Substitutions in a minibinder against pantetheine-phosphate adenylyltransferase

The target was pantetheine-phosphate adenylyltransferase from Bacillota.

Target sequence: MKVIYPGSFDPITLGHLDIIGRATKKFDKVYVAILNNIRKNYLFDEEERKKIIEDACKNFRNVEVVIFDGLLVDLCDKLQVYNILRGLRMISDYEAEVQMALTNKSMNEEIETYFMVSSPSYSHVSSTLVKEIVHYNGDFKKLVPDLAYKMLKEIEI

Starting binder sequence: MDFKITATARDKSPEDVLTDLFEQALELIKDEGRPDEYILVQRQSEGPDGNVLLTIKVRRDDQ

Computed backbone of the complex, before any changes:
Amino acid sequence: MKVIYPGSFDPITLGHLDIIGRATKKFDKVYVAILNNIRKNYLFDEEERKKIIEDACKNFRNVEVVIFDGLLVDLCDKLQVYNILRGLRMISDYEAEVQMALTNKSMNEEIETYFMVSSPSYSHVSSTLVKEIVHYNGDFKKLVPDLAYKMLKEIEI
Amino acid sequence: MDFKITATARDKSPEDVLTDLFEQALELIKDEGRPDEYILVQRQSEGPDGNVLLTIKVRRDDQ
Repeated sequence: MKVIYPGSFDPITLGHLDIIGRATKKFDKVYVAILNNIRKNYLFDEEERKKIIEDACKNFRNVEVVIFDGLLVDLCDKLQVYNILRGLRMISDYEAEVQMALTNKSMNEEIETYFMVSSPSYSHVSSTLVKEIVHYNGDFKKLVPDLAYKMLKEIEI
Repeated sequence: MDFKITATARDKSPEDVLTDLFEQALELIKDEGRPDEYILVQRQSEGPDGNVLLTIKVRRDDQ
């Protein structure tokens, strides 16, 4: 069974990588899909984000990183994969995830959404937190993969 | 543990029904003390009377 793990990944965090690593043991193929939100300003362009994710996942044999400009449901049709993976924090607002899963299903009845609960060690980690720490020149080394750390250190603010 | 929780969306919205099912599933997982060993699946299907059936299926990830 193949799955799509969608996100902006700007940057990918160790929380994302934890979910990917667990998914590679459960699914035959994991598509890590970079989907842009047209309303967001990104630290990294799509190709930079793809490079970071590919480097972080280089030891997984069943991960493919894809860039897609469009709706998630259209990516499902392109890949012929209708299983969506989402991460959940134990105390996160799962109402938004339920609404998104229902919206996707209303667009295509073949879609099923799978949820993995975050490991406690990573329940606090997010791309938003990383961006905030970078903005104030804080220490984010333990929050991101090595290539992301190197590239974030090279950004002048 | 593996289980599923199903409900019919008659007088409540599908969003409200699924949110209630998620809360129930997550509480059961918390009692096991190892929440990162589970995968949850959100499903919607048609019931015997044409009603909408909403399900949260929980699978243990330890095998």

All structures and binding changes described here were predicted by computation, and none was observed experimentally.

1. L26W+D36N+Q44D was predicted to impair binding severely. In the starting design, binder L26 lay against target Y94, loop residue D36 hydrogen-bonded to target R22 and S119, and Q44 grazed target L102 and K105. The mutant could not be placed reliably, so the effects of added bulk and altered charge could not be told apart. The starting design remained the baseline.

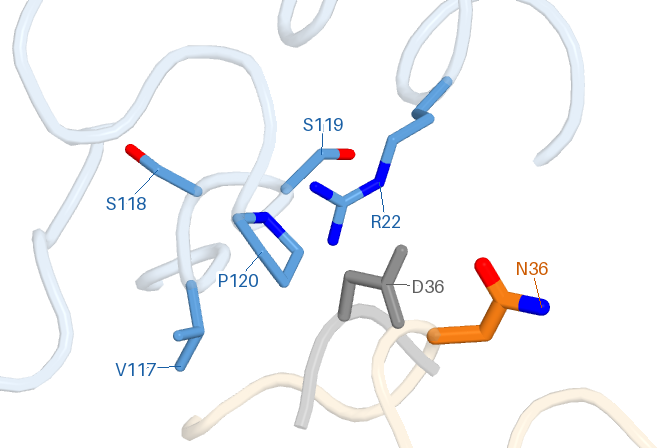
D36N overlaid on the earlier pose near target R22, S119 and P120, with the old side chain gray, the new one orange and target residues blue. Throughout, dashed lines are the polar contacts of just the one model drawn; some don't hold up in repeat predictions, and the text doesn't count them.

2. T19I+F22M+R60K ranked better and became the baseline. On the binder's first helix, I19 kept threonine's contacts with target Y94 and E95 and also reached V98, plausibly because a larger, nonpolar side chain suited that greasy surface. M22 touched target L88, Y94, V98 and F115, just as phenylalanine had. Position 60 gave up a marginal contact with target K26, and binder E23 lost its hydrogen bond to Y94. The new packing was a possible source of the gain, though no substitution was tested alone.

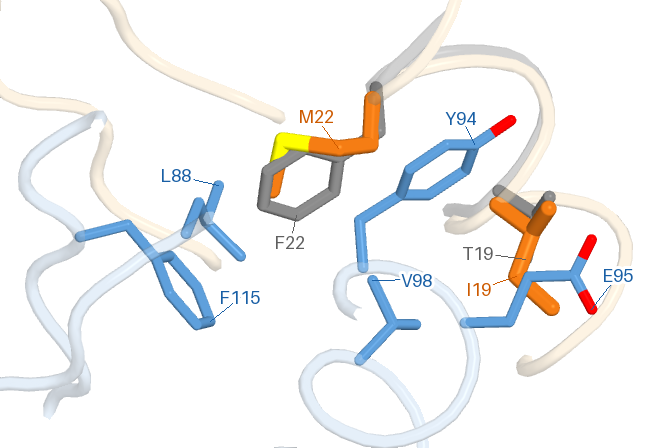
F22M and T19I with target L88, Y94, E95, V98 and F115.

3. With L26M+I39A, the binder was far less likely to bind, by the model. M26 retained target Y94 and added V117. On the binder's second strand, however, I39 had rested against target K26, Y114 and M116, whereas alanine only brushed F115. Removing that hydrophobic bulk probably cost more than the methionine could supply.

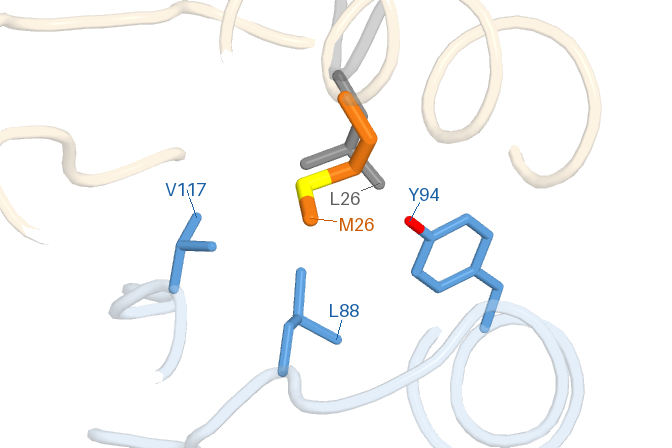
L26M with target L88, Y94 and V117.

4. M22Q+E23K+Q63H brought a large predicted loss. Binder K23 formed a salt bridge with target E95 and touched I91, while the terminal H63 hardly met the target. Q22 kept only Y94 of methionine's partners, and binder Q42 lost its hydrogen bond to the backbone of target V98. A polar amide was probably a poor fit for the hydrophobic patch under position 22, and the new salt bridge did not rescue the mutant.

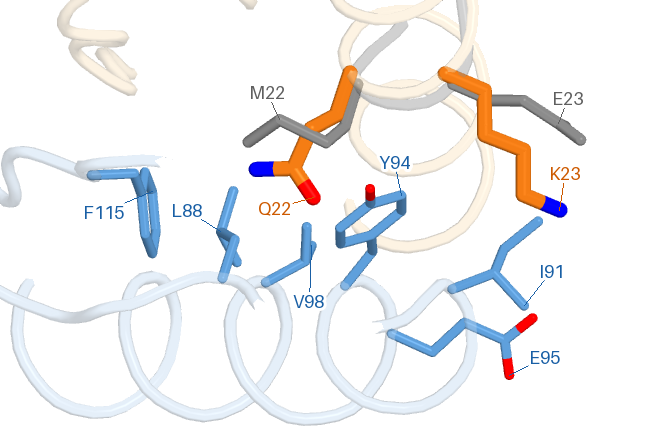
M22Q and E23K with target L88, I91, Y94, E95, V98 and F115.

5. M22V+L26Y left predicted binding essentially unchanged, and the baseline stayed. Valine, like glutamine, reached only target Y94, while Y26 traded Y94 for I91. Binder E15 and L18 picked up contacts along the same target helix, which may have compensated. The comparison with the previous mutant suggested that nonpolar character at position 22 mattered more than reach, although the accompanying substitutions differed.

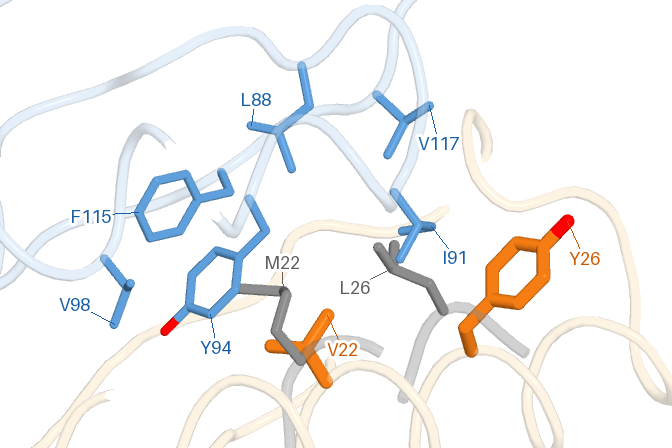
M22V and L26Y with target L88, I91, Y94, V98, F115 and V117.

6. P14F+Q42I ranked worse. F14 merely preserved proline's contact with target L102. Binder Q42 had hydrogen-bonded to the backbone of target V98 and paired, main chain to main chain, with T113. I42 lost both and leaned on target F115 instead. Isoleucine has no side-chain hydrogen-bonding group, and the loss of main-chain pairing suggested that the strand had also shifted.

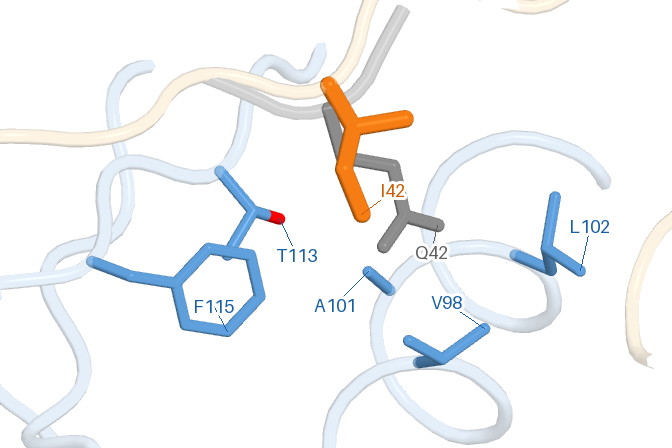
Q42I with target V98, A101, L102, T113 and F115.

7. Q42D+R43E+D61A was predicted to impair binding sharply, and gave no dependable complex. Binder R43 had formed a salt bridge with target E112, so glutamate there would be expected to turn attraction into repulsion. D42 added another negative charge next door, on a side chain shorter than the glutamine that had reached target V98. A61 trimmed a side chain that had lain against target K26.

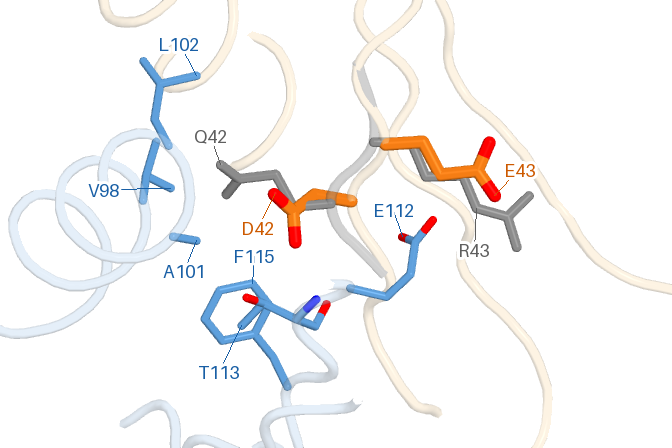
Q42D and R43E overlaid on the earlier pose, with target V98, E112, T113 and F115.

8. D36E+L40F gave a predicted gain and was carried forward. E36 kept the backbone hydrogen bond to target R22 but exchanged its S119 contacts for P120. F40 maintained main-chain pairing with target F115, without leucine's packing against it. The binder's helix contacts also rearranged: E15, L18 and L26 gained target V98, L102 and I91 respectively, while M22 left L88, V98 and F115. These mixed changes did not clearly explain the gain.

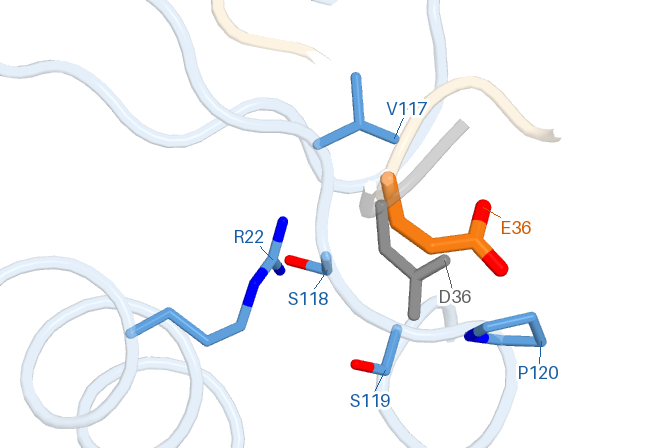
D36E with target R22, V117, S118, S119 and P120.

9. I19K+V41W+Q44Y ranked far below the baseline. The new aromatics found partners, W41 hydrogen-bonding to target E112 and Y44 reaching target L102. But K19 kept only target E95, losing isoleucine's contacts with Y94 and V98, and the salt bridge from binder R43 to E112 disappeared. The lysine may have weakened the hydrophobic face of the helix while the tryptophan crowded the salt bridge.

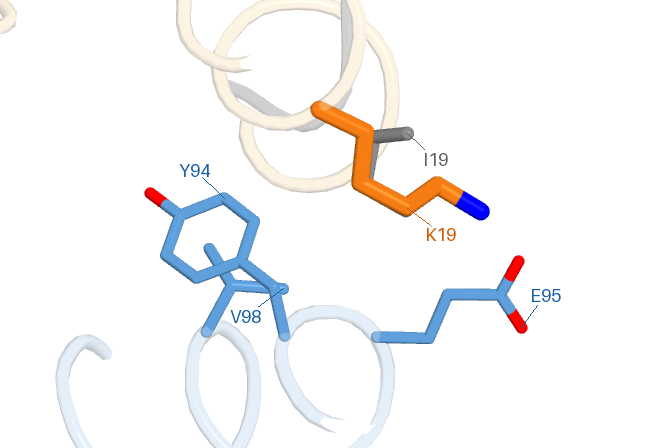
I19K with target Y94, E95 and V98.

10. P14Y+L18W+F40N made binding much less likely, by the model, and no trustworthy pose emerged. Binder P14 had touched target L102, and L18 had nestled against Y94, V98 and L102, where tryptophan may have been too large. Asparagine could in principle retain the main-chain bond from position 40 to target F115, but it favors a strand less than phenylalanine does. Any of these could have contributed.

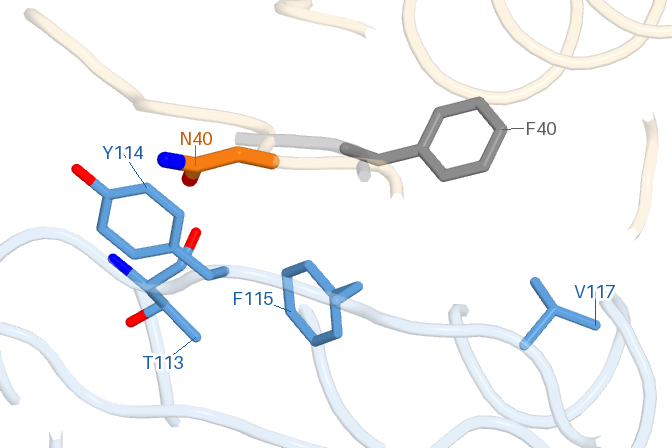
F40N overlaid on the earlier pose, with target T113, Y114, F115 and V117.

11. For I39V+R43H+D61N, the predicted loss was large and the binder's placement uncertain. Valine shortened the side chain that had met target K26 and Y114. Histidine, shorter than arginine and mostly neutral, was unlikely to sustain the salt bridge to target E112. N61 removed a negative charge from a residue that had made a backbone hydrogen bond with target K26.

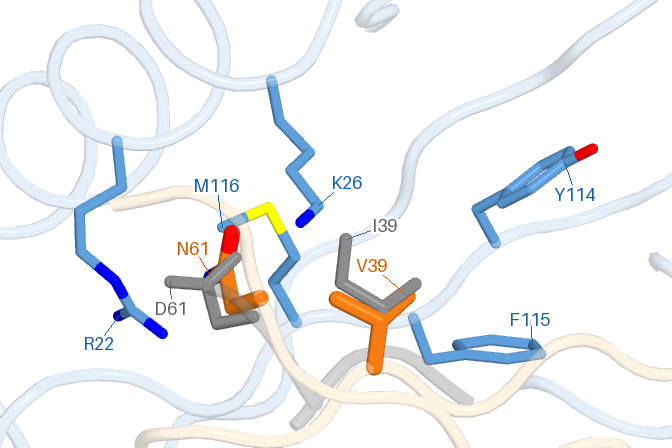
I39V and D61N overlaid on the earlier pose, with target R22, K26, Y114, F115 and M116.

12. E15D+F40L ranked much worse. D15 still touched target V98, L40 still paired with target F115, and the only contact lost was between binder E36 and target P120. Leucine had also served at position 40 in earlier baselines. Aspartate's poorer helix propensity might have mattered, but the contacts did not account for so large a drop.

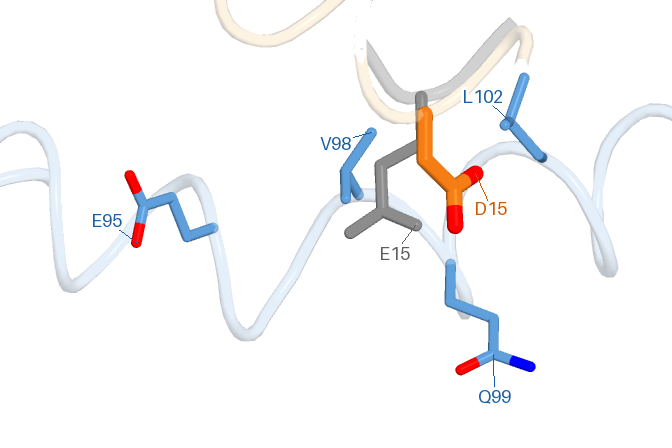
E15D with target E95, V98, Q99 and L102.

13. E36D+V41I was predicted to impair binding greatly, leaving no credible pose. Binder E36 had engaged target R22 and P120, and V41 had lain against target Y114. Since aspartate at position 36 had been compatible with a defined complex earlier, suspicion fell on the extra bulk of I41, though the reversion might have mattered in this background.

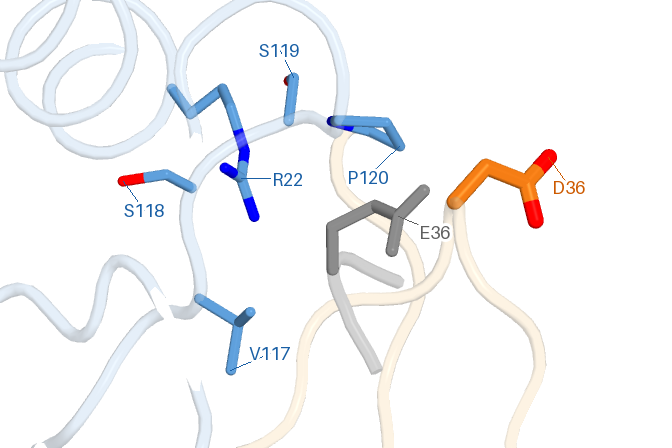
E36D overlaid on the earlier pose, with target R22, V117, S118, S119 and P120.

14. R34G+R43K was predicted to improve binding and became the baseline. K43 preserved the salt bridge to target E112, although arginine's additional packing there was lost. Neither arginine nor glycine at loop position 34 made a lasting target contact, but nearby binder E36 gained one with target S119. Glycine may have let the loop settle differently, while lysine supplied the positive charge that E112 appeared to need.

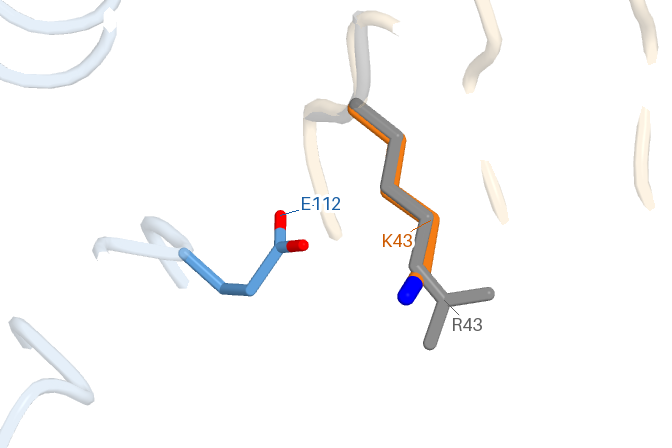
R43K with target E112.

15. E15R+Y38F+V41I produced a steep predicted loss, with no well-defined complex. Binder E15 had lain along target V98, Q99 and L102, and arginine changed both its charge and its size. Y38 had only skimmed target F115. V41I again accompanied the loss of a pose, strengthening the suspicion that isoleucine fitted poorly against target Y114 without proving it.

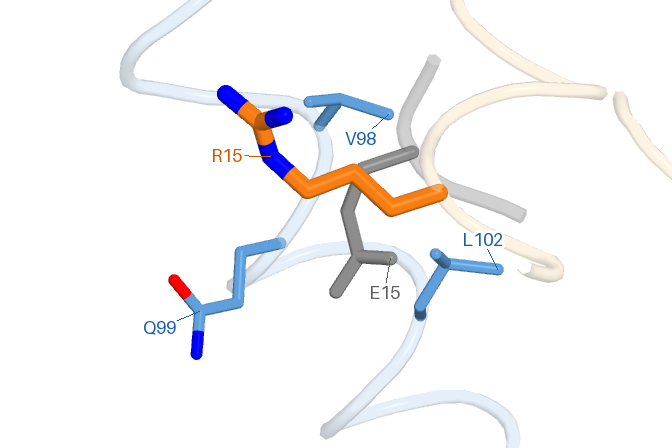
E15R overlaid on the earlier pose, with target V98, Q99 and L102.

16. Y38F+K60R+D61I was more likely to bind, by the model, and was kept. F38 stayed at the fringe of target F115, so this substitution alone was unlikely to explain the previous loss. Restoring R60 replaced a backbone hydrogen bond to target K26 with a glancing contact. I61 gave up aspartate's salt bridge to target R22 and settled against M116, a nonpolar contact that may have been worth more than the ion pair.

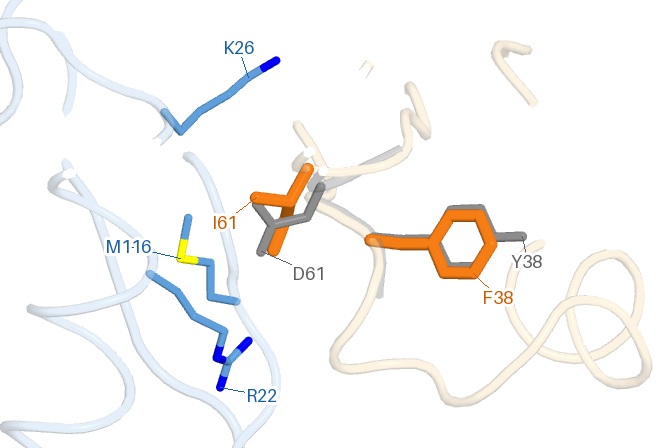
D61I and Y38F with target R22, K26 and M116.

This last mutant was the best overall, ranking far above the start with a confidently predicted interface. It carried T19I+F22M+R34G+D36E+Y38F+L40F+R43K+D61I.

Final binder sequence: MDFKITATARDKSPEDVLIDLMEQALELIKDEGGPEEFIFVQKQSEGPDGNVLLTIKVRRIDQ

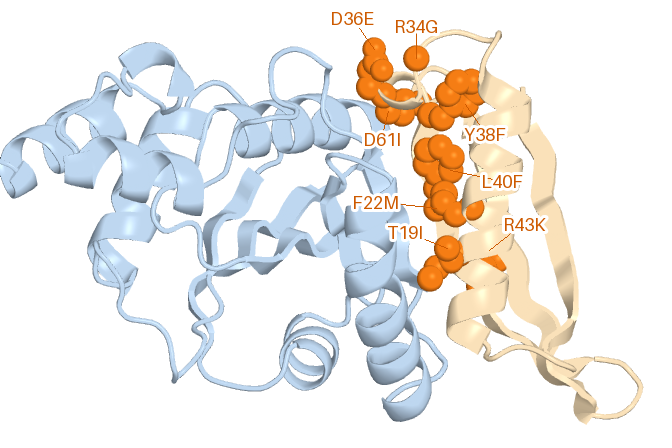
The whole final complex, with the target pale blue, the binder pale orange and side chains that differ from the start as orange spheres.

Taken together, the predictions favored a binder that laid a hydrophobic helix face along target I91, Y94, V98 and L102. Binder L18, I19, M22 and L26 supplied that face, flanked by E15 and E23. Positions 22 and 26 tolerated some exchange among hydrophobic side chains. Beside the helix, the model favored a strand paired with the target's, through the main chains of binder F40 and Q42 to target F115 and T113. The preferred side chains there were a full-sized isoleucine at 39 against target Y114 and M116, a compact valine at 41, a hydrogen-bonding glutamine at 42, and lysine or arginine at 43 opposite target E112. In the binder's loops, the best design had E36 near target R22, S119 and P120, and a nonpolar I61 on target M116.

Because substitutions always came in groups, the warnings were inferences too. The predictions argued against a charged residue at binder position 19 or a polar one at 22, tryptophan at 18, replacing E15 or Q42, shrinking 39, enlarging 41, and removing the positive charge at 43. New polar contacts did not make up for such changes in the model.